Biochemist: A phenylalanine sits in a loop at this site on the L,D-transpeptidase of Nakamurella flava, and an 88-residue minibinder is modelled against it.

The target sequence is: MRFDPATATSSFTVTAPPVNPNQAGAAAVQASNPCPATAQACVDLTNEQAWLQSGGAVTYGPVAVTSGEAGSRTRTGTFAVFWKDKDHKSSLFNDAPMPNSVFFDGDIAFHQGSLSRQSNGCIHLSWDASAAFFDALSTGSTVTVFGTPPY

The starting binder is: QKEEEEKEEKRLRKRFEKEMFKLMERLDELFAKLRKAGISEEEALKIAFKIDKKKGEEIIDKLGVKSKKFRKKLRKLRVSMFLAWNFQ

Here is the predicted structure of the unmutated complex.
């Protein structure tokens, strides 16, 4: 059974997509894009960056990320977003807010977090990028994670 | 009156969270600079935590929070946010 995201929304109120903060980087990715065209979000662990795309065309990013540290590596592969939680609370840290969480692999999500420290496996984004990823990705959106982190 | 107070505290808490996220992004930039300059991770985190505490109090003051009980709640939230930001 096929899900067609384009036909799932016959009418929607859309906040204009954020202007892509890295148009030069987007052009570079577009010239040699290793991410499958079917993925809506791409994570390049080697270059520590992620982007959004549609039909293989980069629509946002690439933007800086950090990922899982040695001992808690972010898994590579293709995953599907299964849960989004705008006002997520961290059970590990006394319900600290983790806004714009987009879950794609068990307890692994995109969320706002440090870009100078590695995570326990989640993909850290800046505030603006986390909002952009949250707004653009839906349940069922595909996420492809590839490469090998430099740490 | 109690409902109005709780509504106001909820509003102030959201504003506090927004300001703390902005602060943590700036502290993350500072952390990266300290690491590049050869400061150990432990020492860089200690520096960031001291600034987080000082600036967090300034934010609480700017929001006009007078209640000792509510100020204590915001301080606990600040610490939890710092830990989640840096360790999750």
């Amino acid at each position: 059974m096929r899900f067609d995201p384009a036909t799932a929304t016959s009418s929607f109120t859309v906040t204009a997509p954020p202007v892509n903060p890295n148009q030069a980087g987007a052009a570079a990715v577009q010239a040699s894009n290793p991410c499958p065209a079917t993925a809506q979000a791409c994570v390049d662990l080697t270059n520590e960056q992620a982007w959004l795309q549609s039909g293989g065309a980069v629509t946002y990013g690439p933007v800086a990320v950090t990922s899982g540290e040695a001992g808690s590596r972010t898994r590579t592969g293709t995953f599907a977003v299964f849960w989004k939680d705008k006002d997520h609370k961290s059970s590990l840290f006394n319900d600290a807010p983790m806004p714009n969480s987009v879950f794609f692999d068990g307890d692994i999500a995109f969320h706002q977090g440090s870009l100078s420290r590695q995570s326990n496996g989640c993909i850290h984004l800046s505030w603006d990028a986390s909002a952009a990823f949250f707004d653009a990705l839906s349940t069922g959106s595909t996420v492809t994670v590839f490469g090998t982190p430099p740490y | 009156q109690k409902e109005e107070e709780e509504k106001e505290e909820k509003r102030l808490r959201k504003r506090f969270e927004k300001e703390m996220f902005k602060l943590m992004e700036r502290l993350d930039e500072l952390f990266a600079k300290l690491r590049k300059a050869g400061i150990s991770e432990e020492e860089a985190l200690k520096i960031a935590f001291k600034i987080d505490k000082k600036k967090g109090e300034e934010i609480i003051d700017k929001l006009g929070v007078k209640s000792k009980k509510f100020r204590k709640k915001l301080r606990k939230l600040r610490v939890s946010m710092f830990l989640a930001w840096n360790f999750q």

How do they meet?

Structural biologist: Every structure and outcome here comes from prediction, with no binding measured. The binder has three helices. Helix 1 runs past target Pro97, Gln112 and Ser114, helix 2 reaches target Arg117, and helix 3 lies against that phenylalanine, Phe93. Each round is compared with the working design, meaning the best so far.

Biochemist: Binder Glu17, in helix 1, rests on target Pro97. Does p.Glu17Phe make a better or a worse binder?

Structural biologist: A far worse one, by prediction. The binder has no reliable placement, so the new contacts are unknown. A rigid ring may fit poorly where a flexible, charged chain lies.

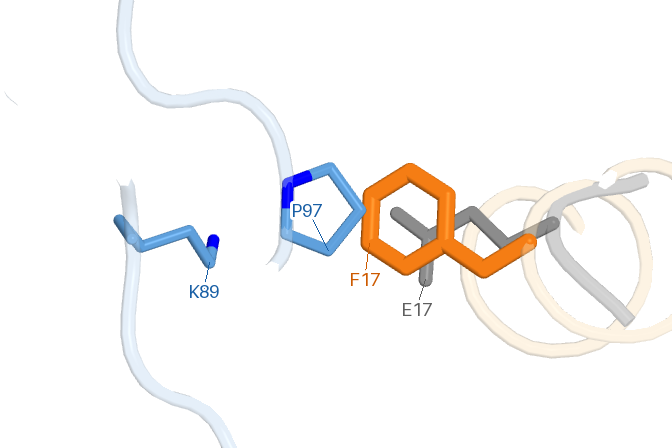
The p.Glu17Phe mutation, with the old side chain in gray, the new one in orange, and target Lys89 and Pro97 in blue. These views use one predicted model apiece and draw its polar contacts as dashes; the discussion ignores those that don't recur across predictions.

Biochemist: Binder Phe87, in helix 3, lies against target Phe93 and Arg117. Is it true that p.Phe87Leu leaves binding unaffected?

Structural biologist: No, predicted binding drops sharply, and the docking becomes uncertain. Leucine is still hydrophobic, but it lacks the flat face that probably suits a neighbouring ring and an arginine.

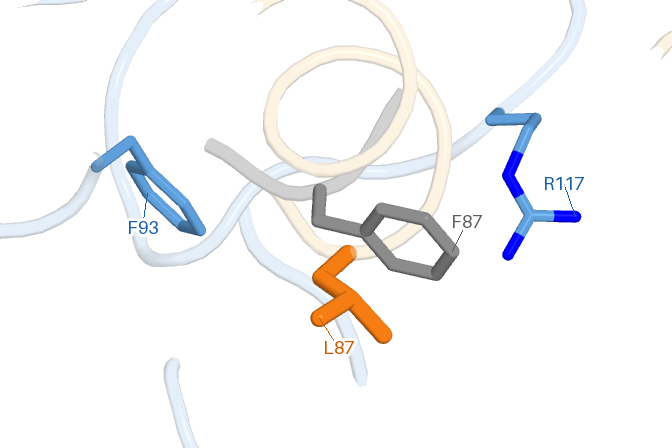
The p.Phe87Leu mutation with target Phe93 and Arg117.

Biochemist: Binder Asp28, in helix 1, hydrogen-bonds to target Ser114 and Ser116 and to the backbone of Leu115 and Ser116. Is p.Asp28Leu better, worse or equivalent?

Structural biologist: Much worse in the model, with no trustworthy bound arrangement. Leucine's side chain cannot form hydrogen bonds, so it presumably leaves this polar loop without a partner.

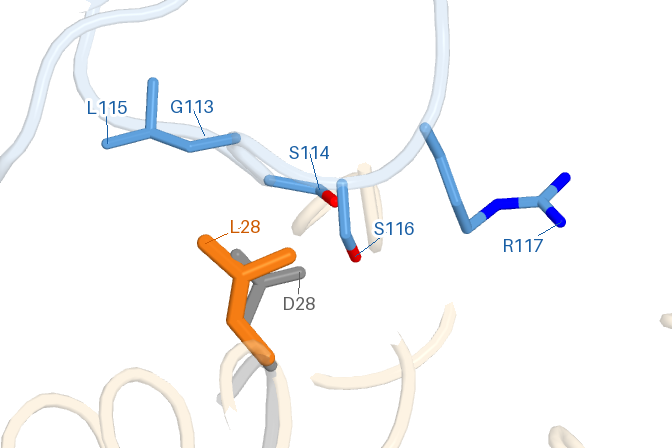
The p.Asp28Leu variant laid onto the earlier design's pose, with target Gly113 through Arg117.

Biochemist: Binder Leu83, in helix 3, leans on target Phe93. What is the expected outcome of p.Leu83Ser?

Structural biologist: Probably diminished binding. Serine only grazes Phe93, suggesting a loss of hydrophobic cover. Elsewhere, binder Trp85 and Asn86 gain contacts around target Ser114 and Arg117, but Trp85 leaves target Gln112, and binder Glu25 loses its hydrogen bonds.

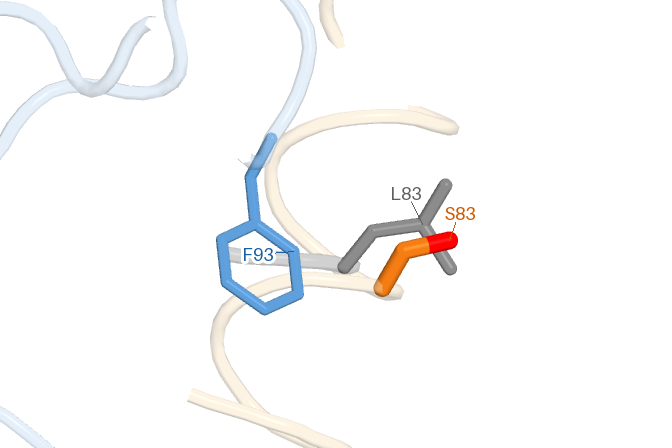
The p.Leu83Ser mutation beside target Phe93.

Biochemist: In the working design, that Glu25 in helix 1 bonds to target Gln112 and the backbone of Trp127. What is predicted for p.Glu25Gln?

Structural biologist: Decline, and a large one, leaving the complex poorly defined. Glutamine has nearly the same shape, so the site seems to need the carboxylate's charge or its two accepting oxygens.

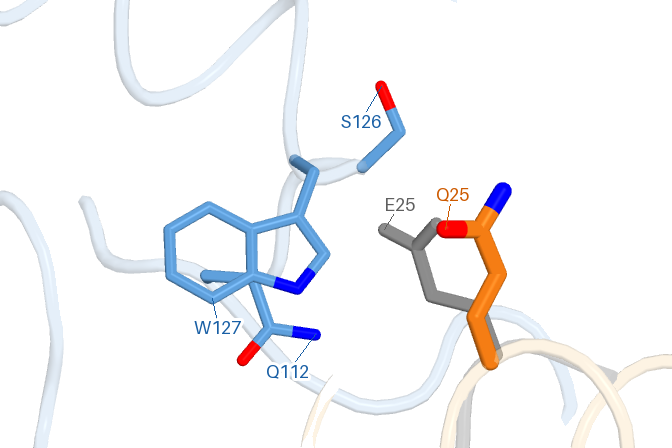
The p.Glu25Gln mutation with target Gln112, Ser126 and Trp127.

Biochemist: Back at binder Phe87, against target Phe93 and Arg117, does p.Phe87Arg give a better or a worse binder?

Structural biologist: The prediction is far worse, with no dependable pose. The mutation removes the ring and would bring a positive charge near Arg117, and either could contribute.

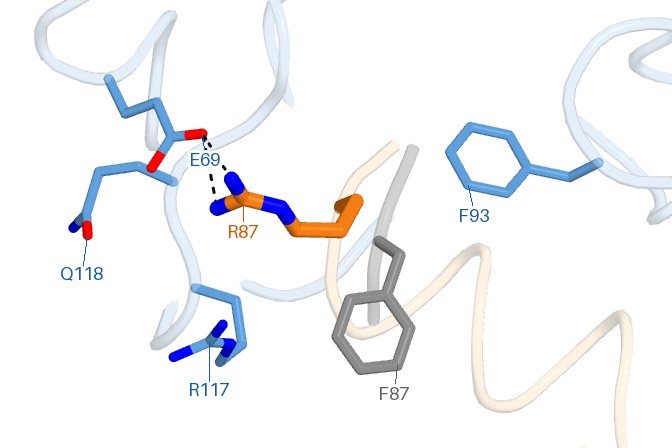
The p.Phe87Arg mutation with target Glu69, Phe93, Arg117 and Gln118.

Biochemist: And p.Phe87Glu, replacing the same ring beside target Phe93 and Arg117 with an acid? Is binding unaffected?

Structural biologist: No, computed binding falls steeply, and the binder's position is unclear. Glutamate could in principle pair with arginine, but that apparently cannot replace the ring's packing.

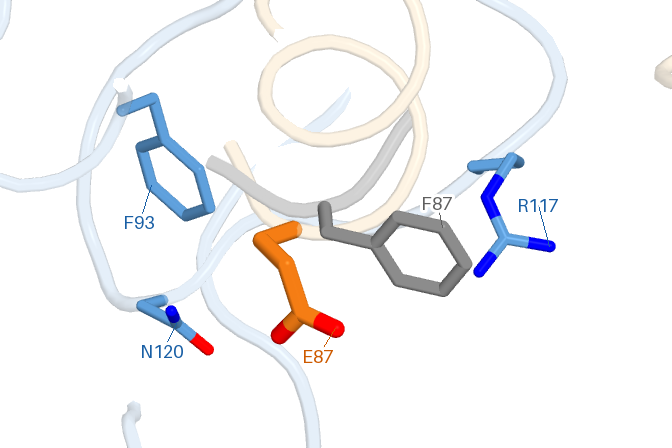
The p.Phe87Glu mutation with target Phe93, Arg117 and Asn120.

Biochemist: Evaluate p.Glu17Tyr, at the binder glutamate touching target Pro97: better, worse or equivalent?

Structural biologist: Far worse as modelled, again without a convincing complex. Tyrosine fares like phenylalanine despite its hydroxyl, which points to aromatic bulk or the lost negative charge.

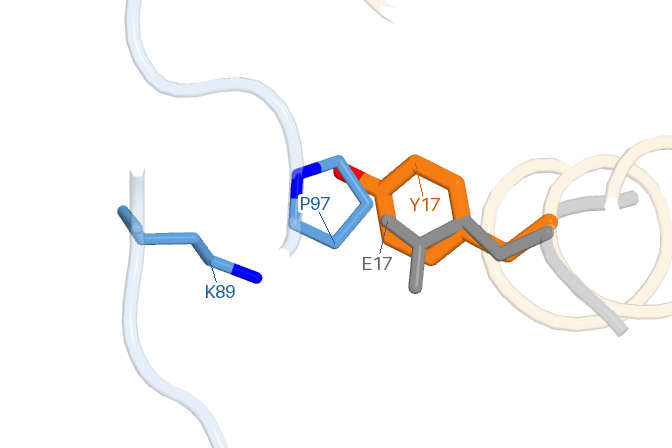
The p.Glu17Tyr mutation with target Lys89 and Pro97.

Biochemist: Binder Glu25 bonds to target Gln112 and Trp127, while binder Leu45, in helix 2, touches target Arg117. What do you expect from p.Glu25Asp with p.Leu45Thr?

Structural biologist: Probably weaker binding, with a pose too uncertain to read. Aspartate keeps the charge but may fall short of its partners, and threonine offers less nonpolar surface. Their effects cannot be separated here.

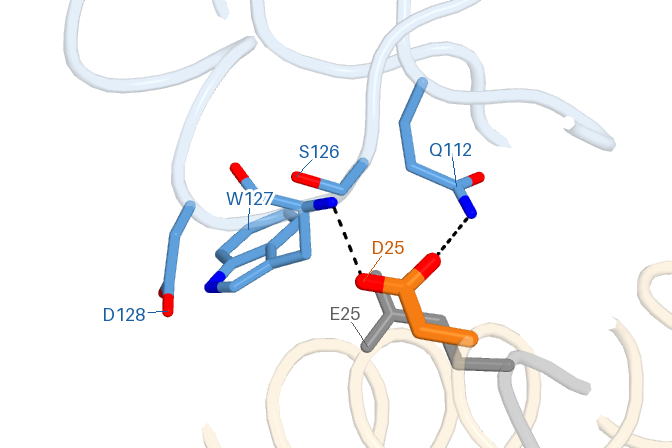
The p.Glu25Asp mutation with target Gln112, Ser126, Trp127 and Asp128.

Biochemist: Can you give me a verdict on p.Leu83Ala, at the binder leucine on target Phe93?

Structural biologist: Decline, in predicted binding. The model cannot place this binder with confidence. As with serine, the side chain is probably too short to cover the ring, even though alanine is nonpolar.

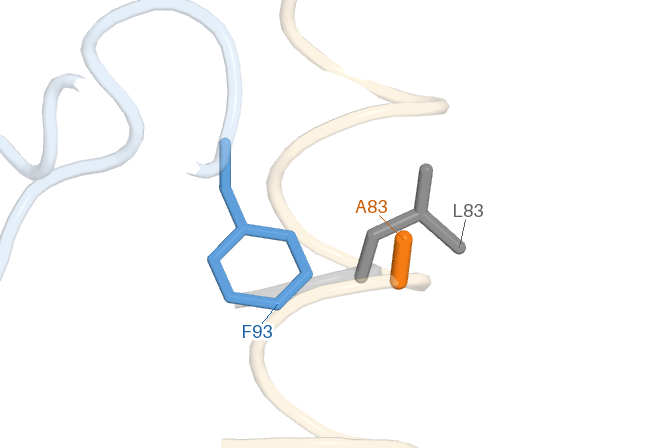
The p.Leu83Ala mutation beside target Phe93.

Biochemist: Binder Met81, in helix 3, sits against target Pro97. Is the binder better or worse with p.Met81Thr?

Structural biologist: Worse, the model says. Threonine just brushes target Ala96 and Pro97. Methionine's long, flexible chain likely reaches a surface that a short, branched one cannot.

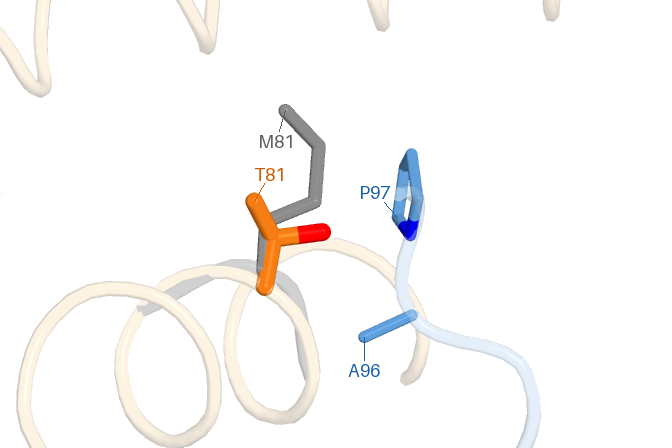
The p.Met81Thr mutation with target Ala96 and Pro97.

Biochemist: Binder Asp28 bonds to the target's Ser114 loop. Gln88, at the binder's tail, bonds to target Ser90, touches Phe93 and Met98, and pairs backbones with Asn120. Would p.Asp28Asn with p.Gln88Met leave binding unaffected?

Structural biologist: No, it is predicted to drop greatly, and no clear binding mode emerges. Asparagine removes a charge and methionine a polar amide. Either could disrupt hydrogen bonding, so neither takes the blame alone.

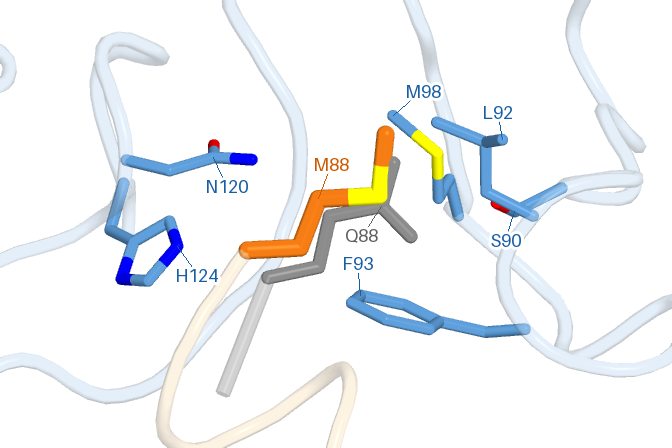
The p.Gln88Met mutation with target Ser90, Leu92, Phe93, Met98, Asn120 and His124.

Biochemist: How about p.Phe87Ile, at the binder ring contacting target Phe93 and Arg117: better, worse or equivalent?

Structural biologist: Worse by prediction, though less severely than with leucine. The placement is again unreliable. An aliphatic chain seems a poor substitute for an aromatic face here.

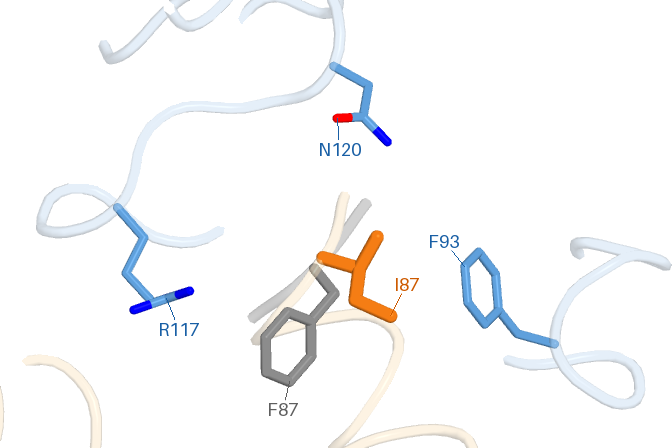
The p.Phe87Ile mutation with target Phe93, Arg117 and Asn120.

Biochemist: Binder Ala48 and Asp52, in helix 2, have no consistent contact with the target. What is expected of p.Ala48Gln with p.Asp52Gln?

Structural biologist: Probably improved binding, and both enter the working design. Neither glutamine steadily touches the target. Binder Lys14 now comes near target Lys89, a like charge, so the contacts do not explain the gain, and neither mutation can be credited individually.

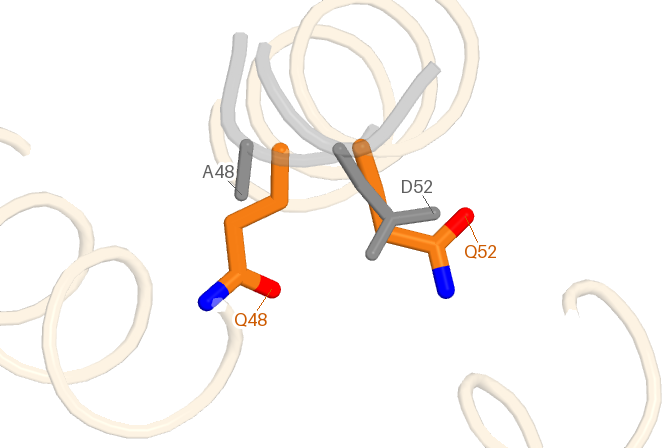
The p.Ala48Gln and p.Asp52Gln mutations, with no target residue close enough to draw.

Biochemist: Binder Glu17 meets target Pro97, and binder Phe87 meets target Phe93 and Arg117. A verdict on p.Glu17Tyr with p.Phe87Gln?

Structural biologist: Decline, a steep one in the model, with no credible docking. The tyrosine is already damaging alone in the starting design, so this says little about glutamine, although losing the ring plausibly contributes.

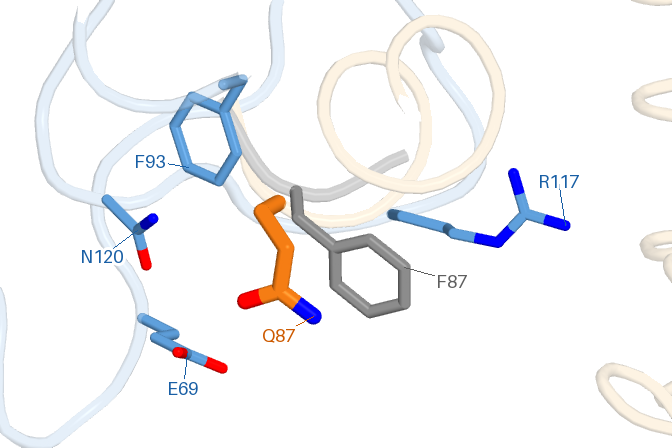
The p.Phe87Gln mutation with target Glu69, Phe93, Arg117 and Asn120.

Biochemist: Take binder Glu17 on target Pro97 again, and binder Asn86 in helix 3, which touches target Arg117 and bonds to it through its own backbone. Does p.Glu17Met with p.Asn86His make a better or a worse binder?

Structural biologist: A worse one, as computed, although both new residues keep those contacts. Binder Ser80 and Phe87 gain hydrogen bonds to the target backbone, and binder Glu41 gains packing on Arg117 while binder Leu45 loses it. A salt bridge from binder Lys14 to target Asp87 also disappears. The losses may outweigh the gains, but which mutation is responsible remains open.

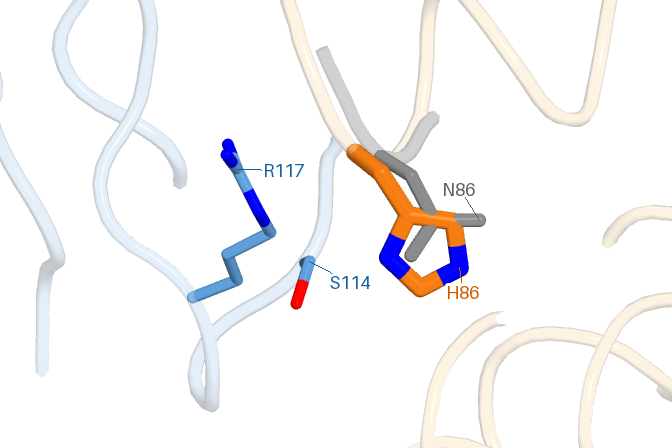
The p.Asn86His mutation with target Ser114 and Arg117.

Biochemist: Binder Arg78, in helix 3, has no lasting target contact. Is it true that p.Arg78Ser leaves binding unaffected?

Structural biologist: No, predicted binding rises, and the mutation joins the working design. Serine makes no steady contact either, but binder Asp28 adds a hydrogen bond from its backbone to target Ser116. The effect is presumably indirect, and the contacts give no clear mechanism.

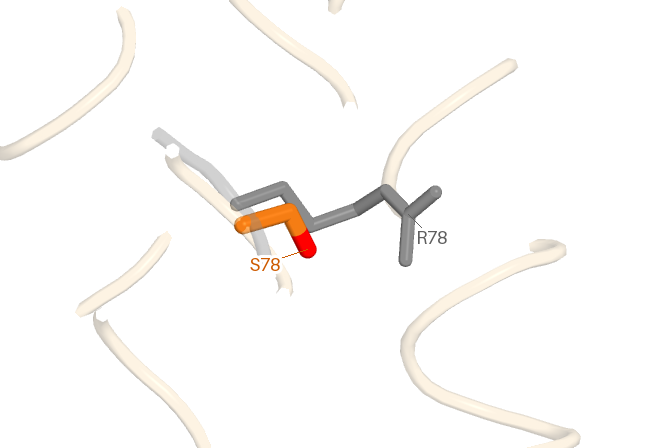
The p.Arg78Ser mutation, with no target residue close enough to draw.

Biochemist: Evaluate p.Leu83Val, where the binder's leucine covers target Phe93: better, worse or equivalent?

Structural biologist: Far worse in the prediction. Valine still touches Phe93, but binder Phe87 loses that contact, and binder Ser80 comes off target Ala96. Like serine and alanine, valine is shorter than leucine, and its branching next to the backbone may also unsettle the helix.

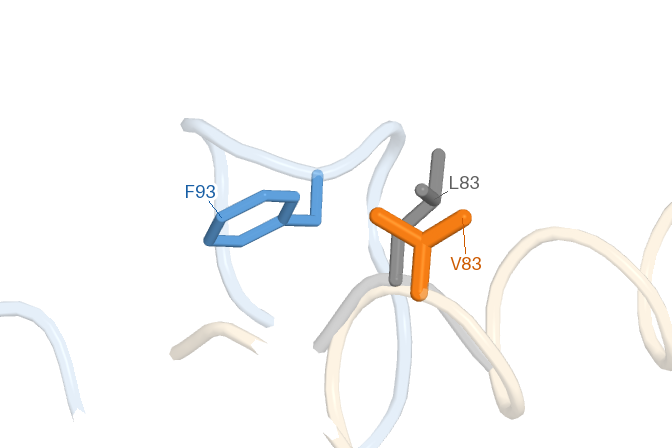
The p.Leu83Val mutation beside target Phe93.

Biochemist: Binder Trp85, in helix 3, lies along target Gln112, Gly113 and Ser114, with a backbone-to-backbone hydrogen bond to Ser114. A verdict on p.Trp85Tyr?

Structural biologist: Improvement, as predicted, so it is kept. Tyrosine preserves all those contacts, and binder Phe21 regains the packing on target Trp127 that it has in the starting design. A smaller aromatic may let its neighbours settle more closely.

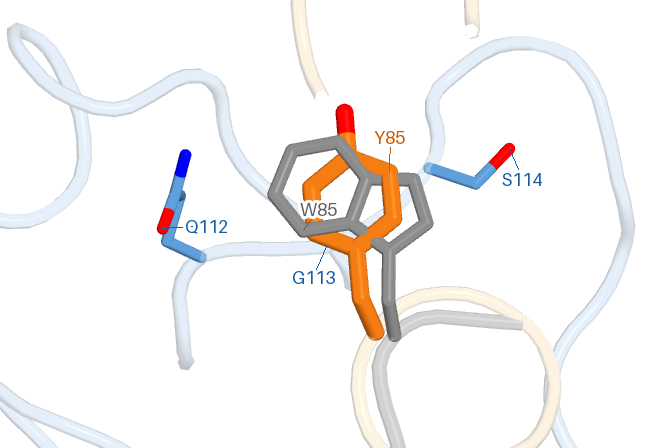
The p.Trp85Tyr mutation with target Gln112, Gly113 and Ser114.

Biochemist: Which design comes out best overall?

Structural biologist: The one carrying p.Ala48Gln, p.Asp52Gln, p.Arg78Ser and p.Trp85Tyr. It is predicted to be far better than the start, with a confidently modelled interface.

Its sequence is: QKEEEEKEEKRLRKRFEKEMFKLMERLDELFAKLRKAGISEEEALKIQFKIQKKKGEEIIDKLGVKSKKFRKKLRKLSVSMFLAYNFQ

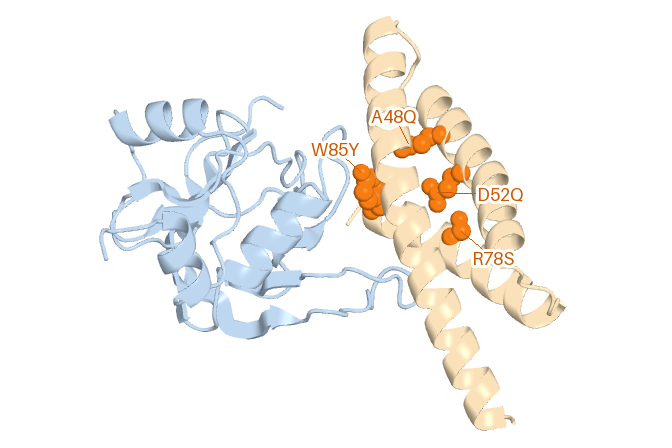
The whole final complex, with the target in pale blue, the binder in pale orange and the side chains that differ from the start as orange spheres.

Biochemist: So what does this target want from a binder?

Structural biologist: The predictions favor well-fitted nonpolar packing around target Phe93, with leucine at binder position 83 and phenylalanine at 87. That ring also meets target Arg117, which is flanked by binder Phe31 and Leu45 and forms a salt bridge with binder Glu41. Around target Pro97, they favor keeping binder Glu17 and the long Met81, alongside Phe21.

On the polar side, they favor aspartate at binder position 28 for the target's Ser114 loop, and glutamate at 25 for target Gln112 and the Trp127 backbone. Tyrosine is preferred to tryptophan at binder position 85. Away from direct contact, they favor the glutamine pair at 48 and 52 and serine at 78, for reasons that remain unclear.

The binder changes they disfavor are aromatic rings at 17, a neutral amide at 25, leucine at 28, shorter side chains at 81 or 83, and aliphatic or charged replacements for the ring at 87.